Target, the TRAM domain of 23S rRNA (uracil(1939)-C(5))-methyltransferase RlmD from Francisella tularensis subsp. novicida: MGRSRHHNKLKEGIFEAEITALSHDGRGIAKVDGKTTFIPFTLPGEVVKFEYTFTKAKFDEAKVVE

Starting antibody Fv, with heavy and light chains each numbered sequentially: VH: EVQLVQSGAEVKKPGSSVKVSCKASGGTSSDIAASWVRQAPGQGLEWMGGINSLIDDANYAQKFQGRVTITADESTSTAYMELSSLRSEDTAVYYCARYELGGTARYSWGQGTLVTVSS VL: NFMLTQPHSVSESPGKTVTISCTRSSGGIFGGGVYWYQQRPGSAPTTVIYRPSGRQSGVPDRFSGSIDSSSNSASLTISGLKTEDEADYYCQSSDSEKSHIVFGGGTKLTVL

Backbone model:
Amino acid sequence: MGRSRHHNKLKEGIFEAEITALSHDGRGIAKVDGKTTFIPFTLPGEVVKFEYTFTKAKFDEAKVVE
Amino acid sequence: EVQLVQSGAEVKKPGSSVKVSCKASGGTSSDIAASWVRQAPGQGLEWMGGINSLIDDANYAQKFQGRVTITADESTSTAYMELSSLRSEDTAVYYCARYELGGTARYSWGQGTLVTVSS
Amino acid sequence: NFMLTQPHSVSESPGKTVTISCTRSSGGIFGGGVYWYQQRPGSAPTTVIYRPSGRQSGVPDRFSGSIDSSSNSASLTISGLKTEDEADYYCQSSDSEKSHIVFGGGTKLTVL
Repeated sequence: MGRSRHHNKLKEGIFEAEITALSHDGRGIAKVDGKTTFIPFTLPGEVVKFEYTFTKAKFDEAKVVE
Repeated sequence: EVQLVQSGAEVKKPGSSVKVSCKASGGTSSDIAASWVRQAPGQGLEWMGGINSLIDDANYAQKFQGRVTITADESTSTAYMELSSLRSEDTAVYYCARYELGGTARYSWGQGTLVTVSS
Repeated sequence: NFMLTQPHSVSESPGKTVTISCTRSSGGIFGGGVYWYQQRPGSAPTTVIYRPSGRQSGVPDRFSGSIDSSSNSASLTISGLKTEDEADYYCQSSDSEKSHIVFGGGTKLTVL
């Protein structure tokens, strides 16, 4: 917690992607439109629905939505 | 199953550097998500740093910042750890640990590389 | 970063159940995830639990992991103890903001 929010910069809505890898610290990794997105609490082989929580130049962050 | 094979044991003098390799066999993934962990004699596990080659991102424990460099060569499925300015307290077994691709996630450890630092 | 505190040692008889705790000093243990590793003397560690409760392939189902968010702790539970379970056990959690990993100090399990 504590991240700045910029609604105008975040992709809004619910998205879907397959988790294909884990980071060295255990977050799930998906490529979404060619960009790396970290999605905690996911495992390779899962297809998850998610929403973005933060956008960075190199990669994005997201959370699973049920 | 993927096996992680590390380079052989090394004896180094204080002030020198060591570079340890960790090659995955049986895997075809280009992505390398690896950690380097060391264990001094009689001690516990100590995380040194890790790399996510997919995004060219390496992260280091504060204790090793400035002395450790972790890299990956995706073409050979090999991760590397280089530790510089060696001192006697760096004598330890150095392990790599990596996530492997394939249905169920697996987190595998290399066999370890003993680095002895002595005059 | 934070610390992970484990008991230095635990012991129990064959056939019984033991629980090894791992308490995180700051930041949520659930959000950081928890891994458990077994290390027998002279050997490399092996992964027992990845994520809060997932067993790695080949690990007997008598090994299980759990998280208690209210106490900010994780537990490794080993039921039906066997003498081959005698080893050091380490927990691990991450500081996801920094992508840093922290290990607990380790617990020596003795099976008497």

Every binding verdict here is a prediction drawn from a computed structure, and nothing is measured.

## Variant 1

What do heavy L54->I and light G33->D do to the starting design?

Prediction: The pair is predicted to be tolerated. Heavy residue 54 shifts from target I29 to T36, while light D33 replaces light F30 against target F41. These look like even trades, and the start remains the parent sequence.

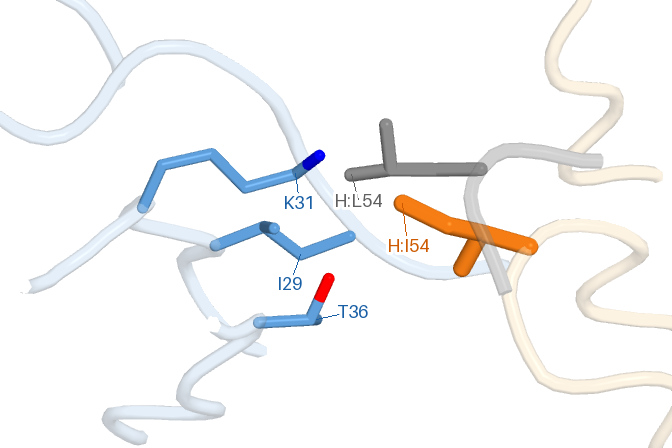
Heavy L54->I, old side chain gray and new orange, with target I29, K31 and T36 in blue. Throughout, dashed lines are the polar contacts of just the one model drawn; a bond that most other predictions lack is treated as absent in the text.

## Variant 2

How do heavy A33->S and G103->P fare together?

Prediction: The predicted effect is neutral. In the parent sequence, heavy A33 rests against target S23 and heavy G103 grazes target P44. Neither replacement is placed reliably, so contacts offer no explanation.

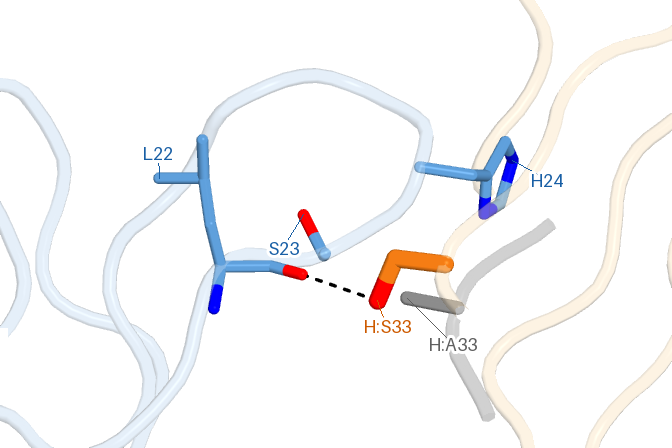
Heavy A33->S with target L22, S23 and H24.

## Variant 3

What follows from heavy N52->V in CDR-H2?

Prediction: This swap is predicted to be strongly advantageous. Valine gives up asparagine's hydrogen bonds to target H24 but still lies against S23 and H24, and light S94 gains a hydrogen bond to target D25. A compact, branched side chain may fit better here. This becomes the parent sequence.

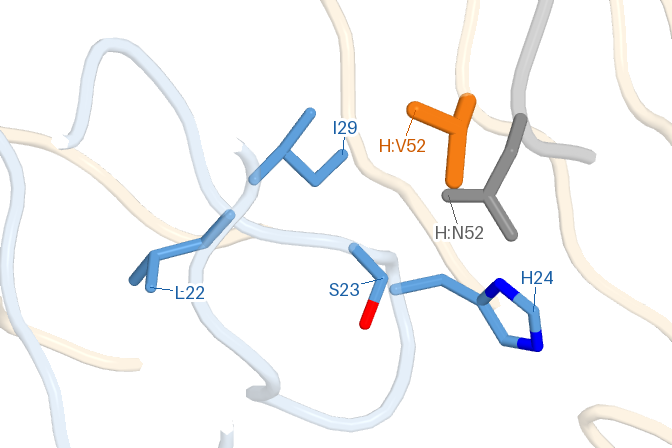
Heavy N52->V with target L22, S23, H24 and I29.

## Variant 4

What about light S94->Y in CDR-L3?

Prediction: The predicted effect is strongly negative. Serine hydrogen-bonds to target D25, whereas tyrosine has no dependable modelled position. The ring may be too large, though that is conjecture.

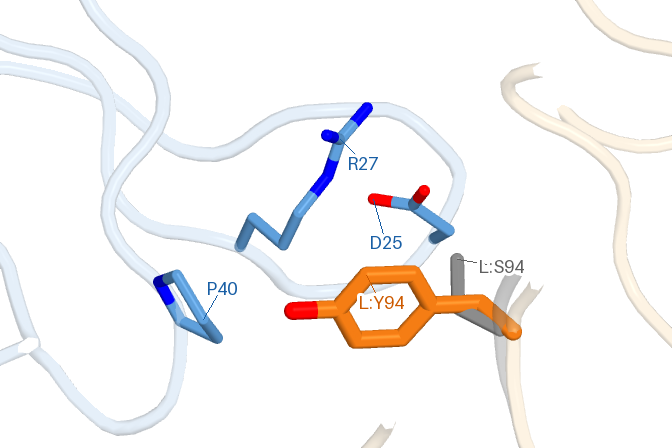
Light S94->Y, the old binder overlaid on the new pose, with target D25, R27 and P40.

## Variant 5

How does heavy G50->S combine with light S99->H?

Prediction: Together they are predicted to be severely damaging. Heavy S50 meets target H24, which glycine only brushes. Light H99 keeps serine's hydrogen bonds to target H24 and R27, adding others to D25 and E61. However, heavy I55 and D57 leave target F59, and light S94 loses its bond to target D25. Added bulk may shift the binder, but neither swap is isolated.

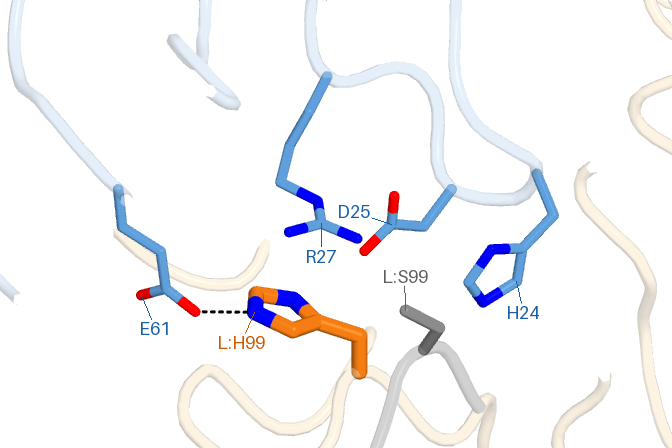
Light S99->H with target H24, D25, R27 and E61.

## Variant 6

What happens with light S96->F and I101->W?

Prediction: A large negative effect is predicted. Light F96 spreads onto target D25, P40 and F41 but loses serine's backbone hydrogen bond to R27. Light W101 trades packing against target H24 for a bond to its backbone. Light F30 leaves target F41 and light S94 stops hydrogen-bonding to target D25, suggesting that two rings crowd CDR-L3.

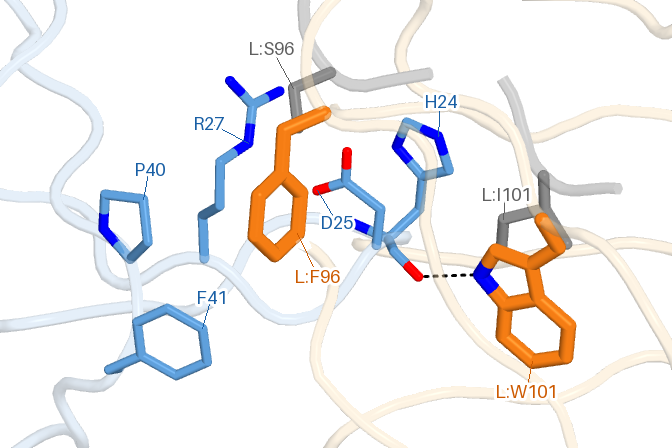
Light S96->F and I101->W with target H24, D25, R27, P40 and F41.

## Variant 7

What does light S96->I do alone?

Prediction: It is predicted to be severely damaging. Isoleucine still touches target R27 but lacks the backbone hydrogen bond, and light S94 parts from target D25. Branching so close to the backbone may distort the loop.

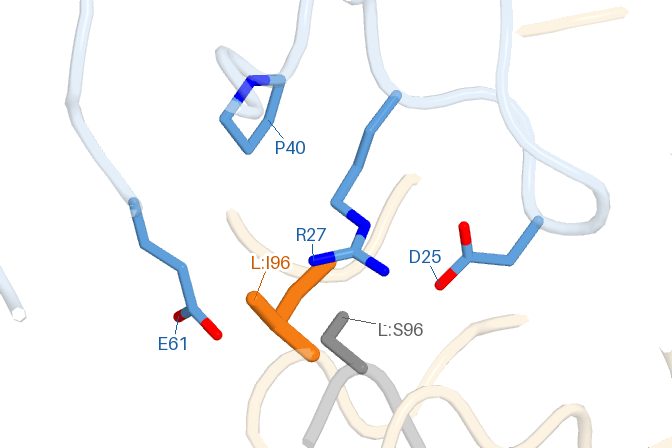
Light S96->I with target D25, R27, P40 and E61.

## Variant 8

How do heavy V52->T and L101->V compare with the parent sequence?

Prediction: The predicted effect is positive. Threonine has valine's shape plus a hydroxyl, and restores hydrogen bonding to target H24. Heavy V101 touches target P44 as leucine does. The new bonds may outweigh light S94's lost contact with target D25, though either swap could contribute. Both enter the parent sequence.

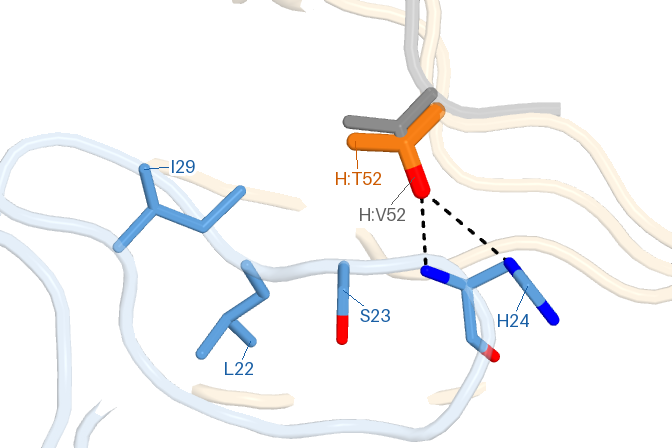
Heavy V52->T with target L22, S23, H24 and I29.

## Variant 9

What comes of light F30->E in CDR-L1?

Prediction: The swap is predicted to be tolerated. Aromatic packing against target F41 fades, but light R51 engages target T42 and L43, and light E97 forms a salt bridge with target R3, perhaps compensating.

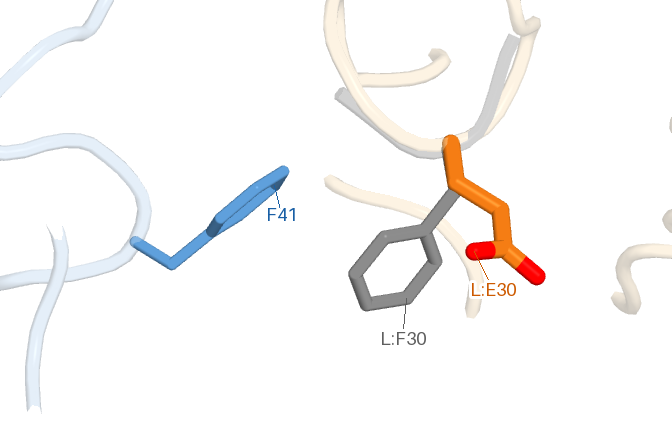
Light F30->E with target F41.

## Variant 10

What if light F30->E comes with light I101->L?

Prediction: Little change is predicted. Glutamate again only skims target F41, while leucine preserves isoleucine's contact with target D25. Light S96 loses its backbone bond to target R27, possibly offset by new packing against target L43.

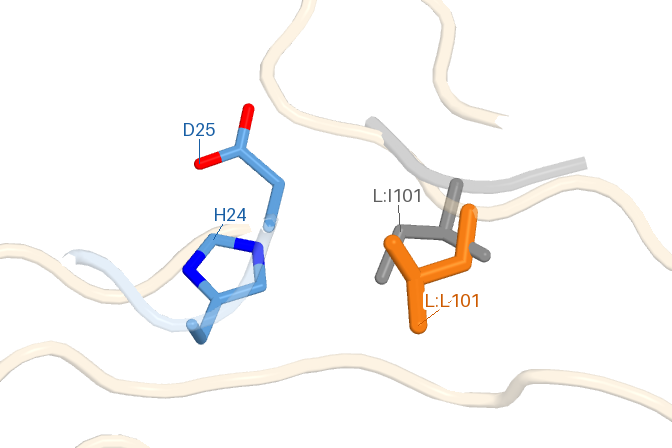
Light I101->L with target H24 and D25.

## Variant 11

How does heavy G50->R fare in CDR-H2?

Prediction: The predicted effect is strongly negative. Glycine sits at the edge of target H24, and arginine cannot be placed with confidence. There may be little room for a side chain here.

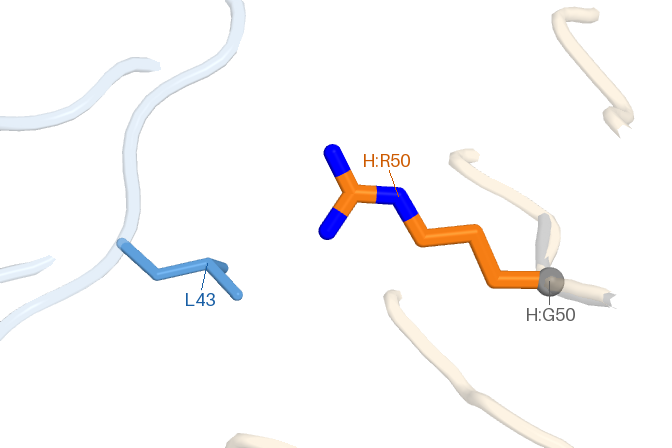
Heavy G50->R, the old binder overlaid on the new pose, with target L43.

## Variant 12

What results from heavy I55->L with light E97->K?

Prediction: The pair is predicted to be damaging. Leucine keeps isoleucine's contacts with target I29, T36, F38 and F59, and light residue 97 hardly reaches target K56 either way. Heavy V101 leaves target P44, and light F30 leaves target F41. Altered shape or charge repulsion could matter, but the contacts do not settle it.

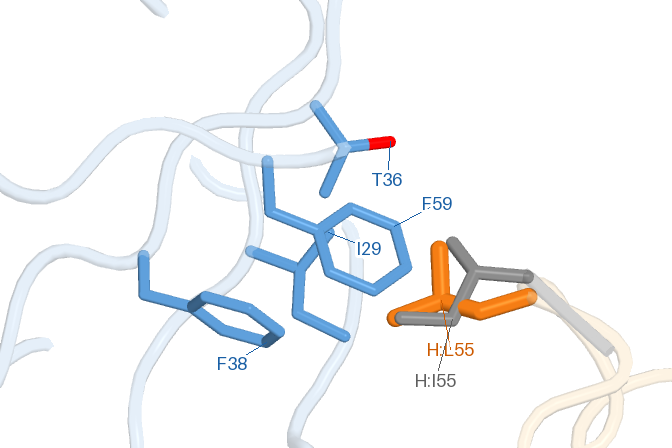
Heavy I55->L with target I29, T36, F38 and F59.

## Variant 13

What about heavy A33->S with light S96->F?

Prediction: This combination is predicted to be tolerated. Heavy S33 stays against target S23 and adds a hydrogen bond to the L22 backbone. Light F96 reaches target D25 and P40, this time keeping the backbone bond to R27. Contacts lost at target F59 and F41 may cancel these gains.

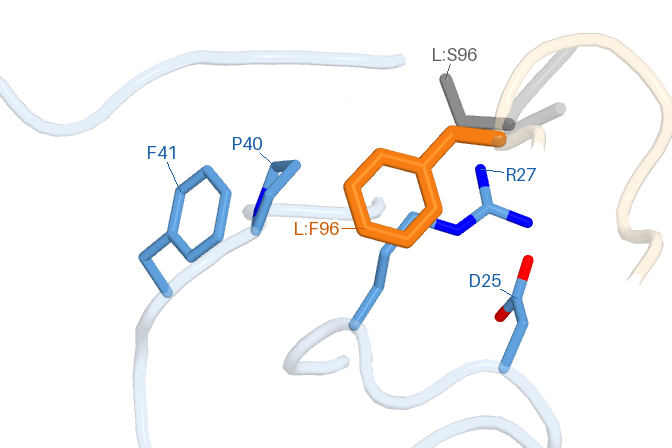
Light S96->F with target D25, R27, P40 and F41.

## Variant 14

How does light S96->Y behave alone?

Prediction: The predicted effect is neutral. Tyrosine keeps the backbone bond to target R27, adds one to R3, and covers D25 and P40. Heavy T52 meanwhile loses a bond to target H24. A ring apparently fits this parent sequence without net benefit.

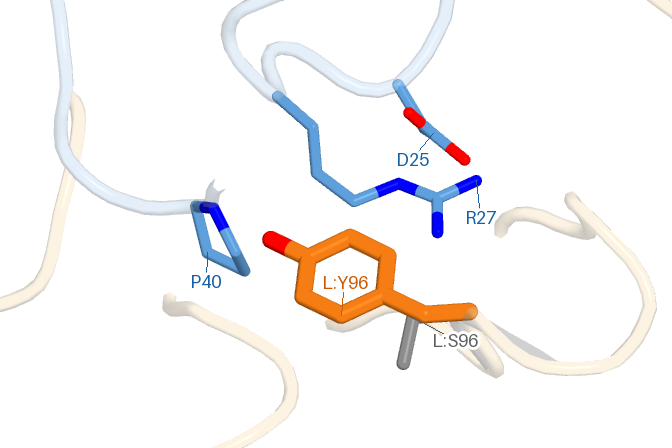
Light S96->Y with target D25, R27 and P40.

## Variant 15

What does heavy Y99->M do in CDR-H3?

Prediction: Methionine is predicted to be tolerated. It lies against target L22 and G26 as tyrosine does, suggesting that this contact needs no aromatic ring.

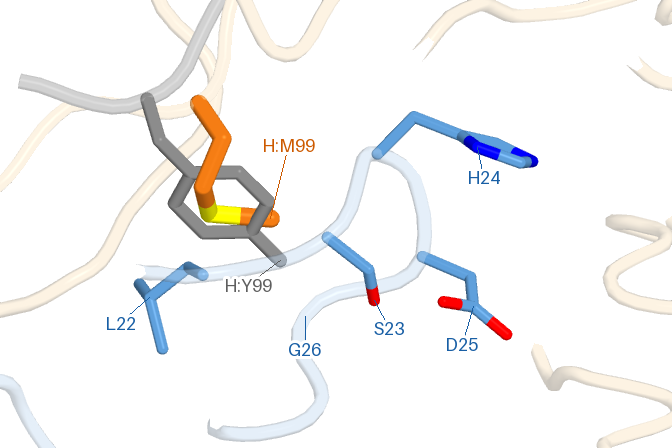
Heavy Y99->M with target L22 through G26.

## Variant 16

How do heavy I55->V and Y99->F fare?

Prediction: A negative effect is predicted. Phenylalanine retains tyrosine's contacts with target L22 and G26, while the shorter valine keeps target T36 and F59 but loses I29 and F38. Thinner coverage of this largely hydrophobic patch is a plausible cause, though neither swap is tested alone.

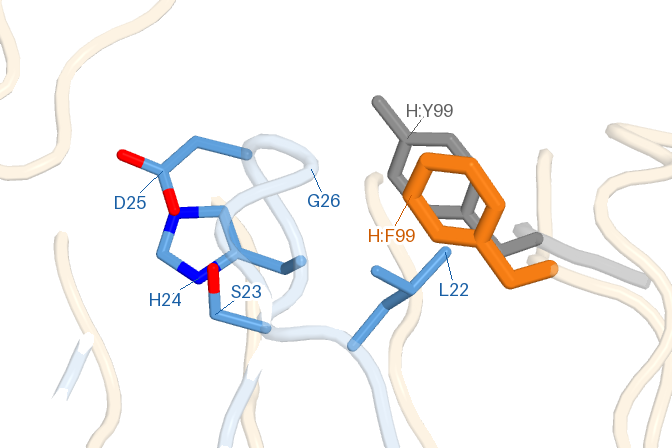
Heavy Y99->F with target L22 through G26.

## Variant 17

What follows from heavy T52->I?

Prediction: It is predicted to be damaging. Isoleucine reaches target F38 but forfeits the hydrogen bonds to H24, and heavy I55 and D57 leave target F59. Since valine also lacks those bonds yet outranks asparagine, extra size is probably part of the cost.

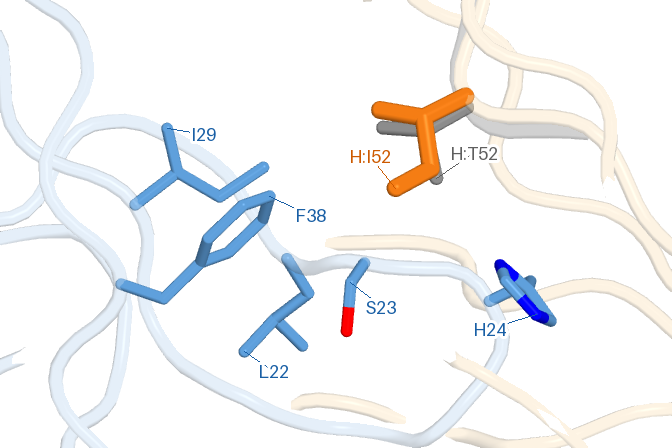
Heavy T52->I with target L22, S23, H24, I29 and F38.

## Variant 18

What do heavy D31->N and light I101->M do together?

Prediction: They are predicted to be advantageous. Heavy D31 only grazes target T20 and A21, whereas asparagine, whose amide can donate a hydrogen bond, bonds to the target L22 backbone. Flexible methionine keeps isoleucine's contact with target D25 and adds H24. Either gain may outweigh a lost bond from heavy T52 to target H24 and lost packing at target F41. Both swaps are carried forward.

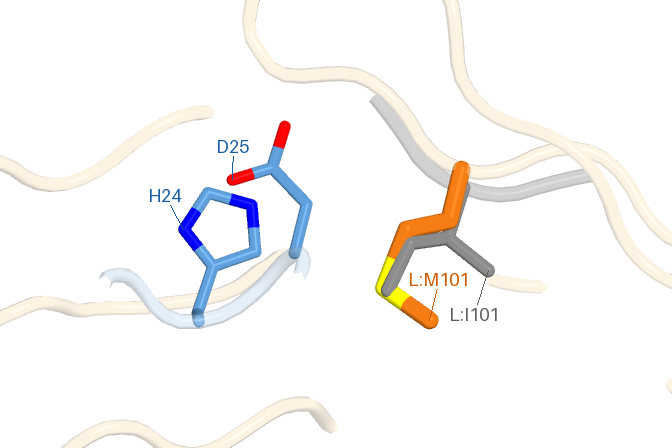
Light I101->M with target H24 and D25.

## What the predictions favor

The best design overall carries heavy D31->N, N52->T and L101->V with light I101->M. Its modelled interface is confident, and its predicted binding ranks far above the start.

Its sequence: VH: EVQLVQSGAEVKKPGSSVKVSCKASGGTSSNIAASWVRQAPGQGLEWMGGITSLIDDANYAQKFQGRVTITADESTSTAYMELSSLRSEDTAVYYCARYEVGGTARYSWGQGTLVTVSS VL: NFMLTQPHSVSESPGKTVTISCTRSSGGIFGGGVYWYQQRPGSAPTTVIYRPSGRQSGVPDRFSGSIDSSSNSASLTISGLKTEDEADYYCQSSDSEKSHMVFGGGTKLTVL

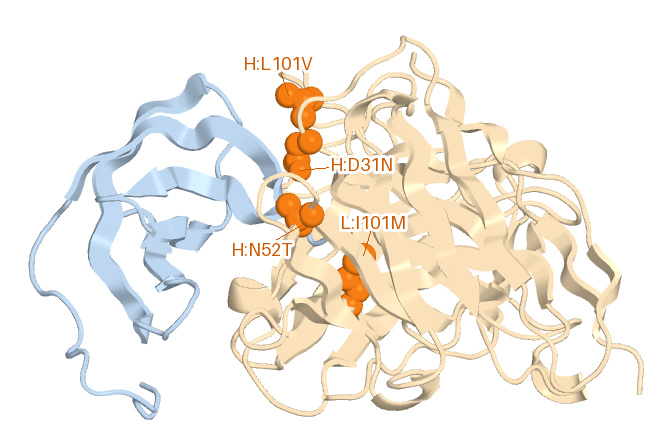
The whole final complex, target pale blue and binder pale orange, with side chains that differ from the start as orange spheres.

The predictions favor a binder that surrounds target L22 through R27. Heavy 52 suits a small branched residue, with threonine in the best design hydrogen-bonding to the target H24 backbone. Heavy N31 at target L22 and light M101 over target H24 and D25 are favored as a pair. Heavy 33 accepts alanine or serine, heavy 99 accepts tyrosine or methionine, and light S96 and S99 supply hydrogen bonds to target R27. Alongside, heavy 55 appears best as isoleucine, spanning target I29, T36, F38 and F59.

The predictions argue against enlarging heavy G50, placing tyrosine at light 94, or using isoleucine at heavy 52 or light 96. Rings at light 96 are neutral at best, while the ring at light 30 appears dispensable.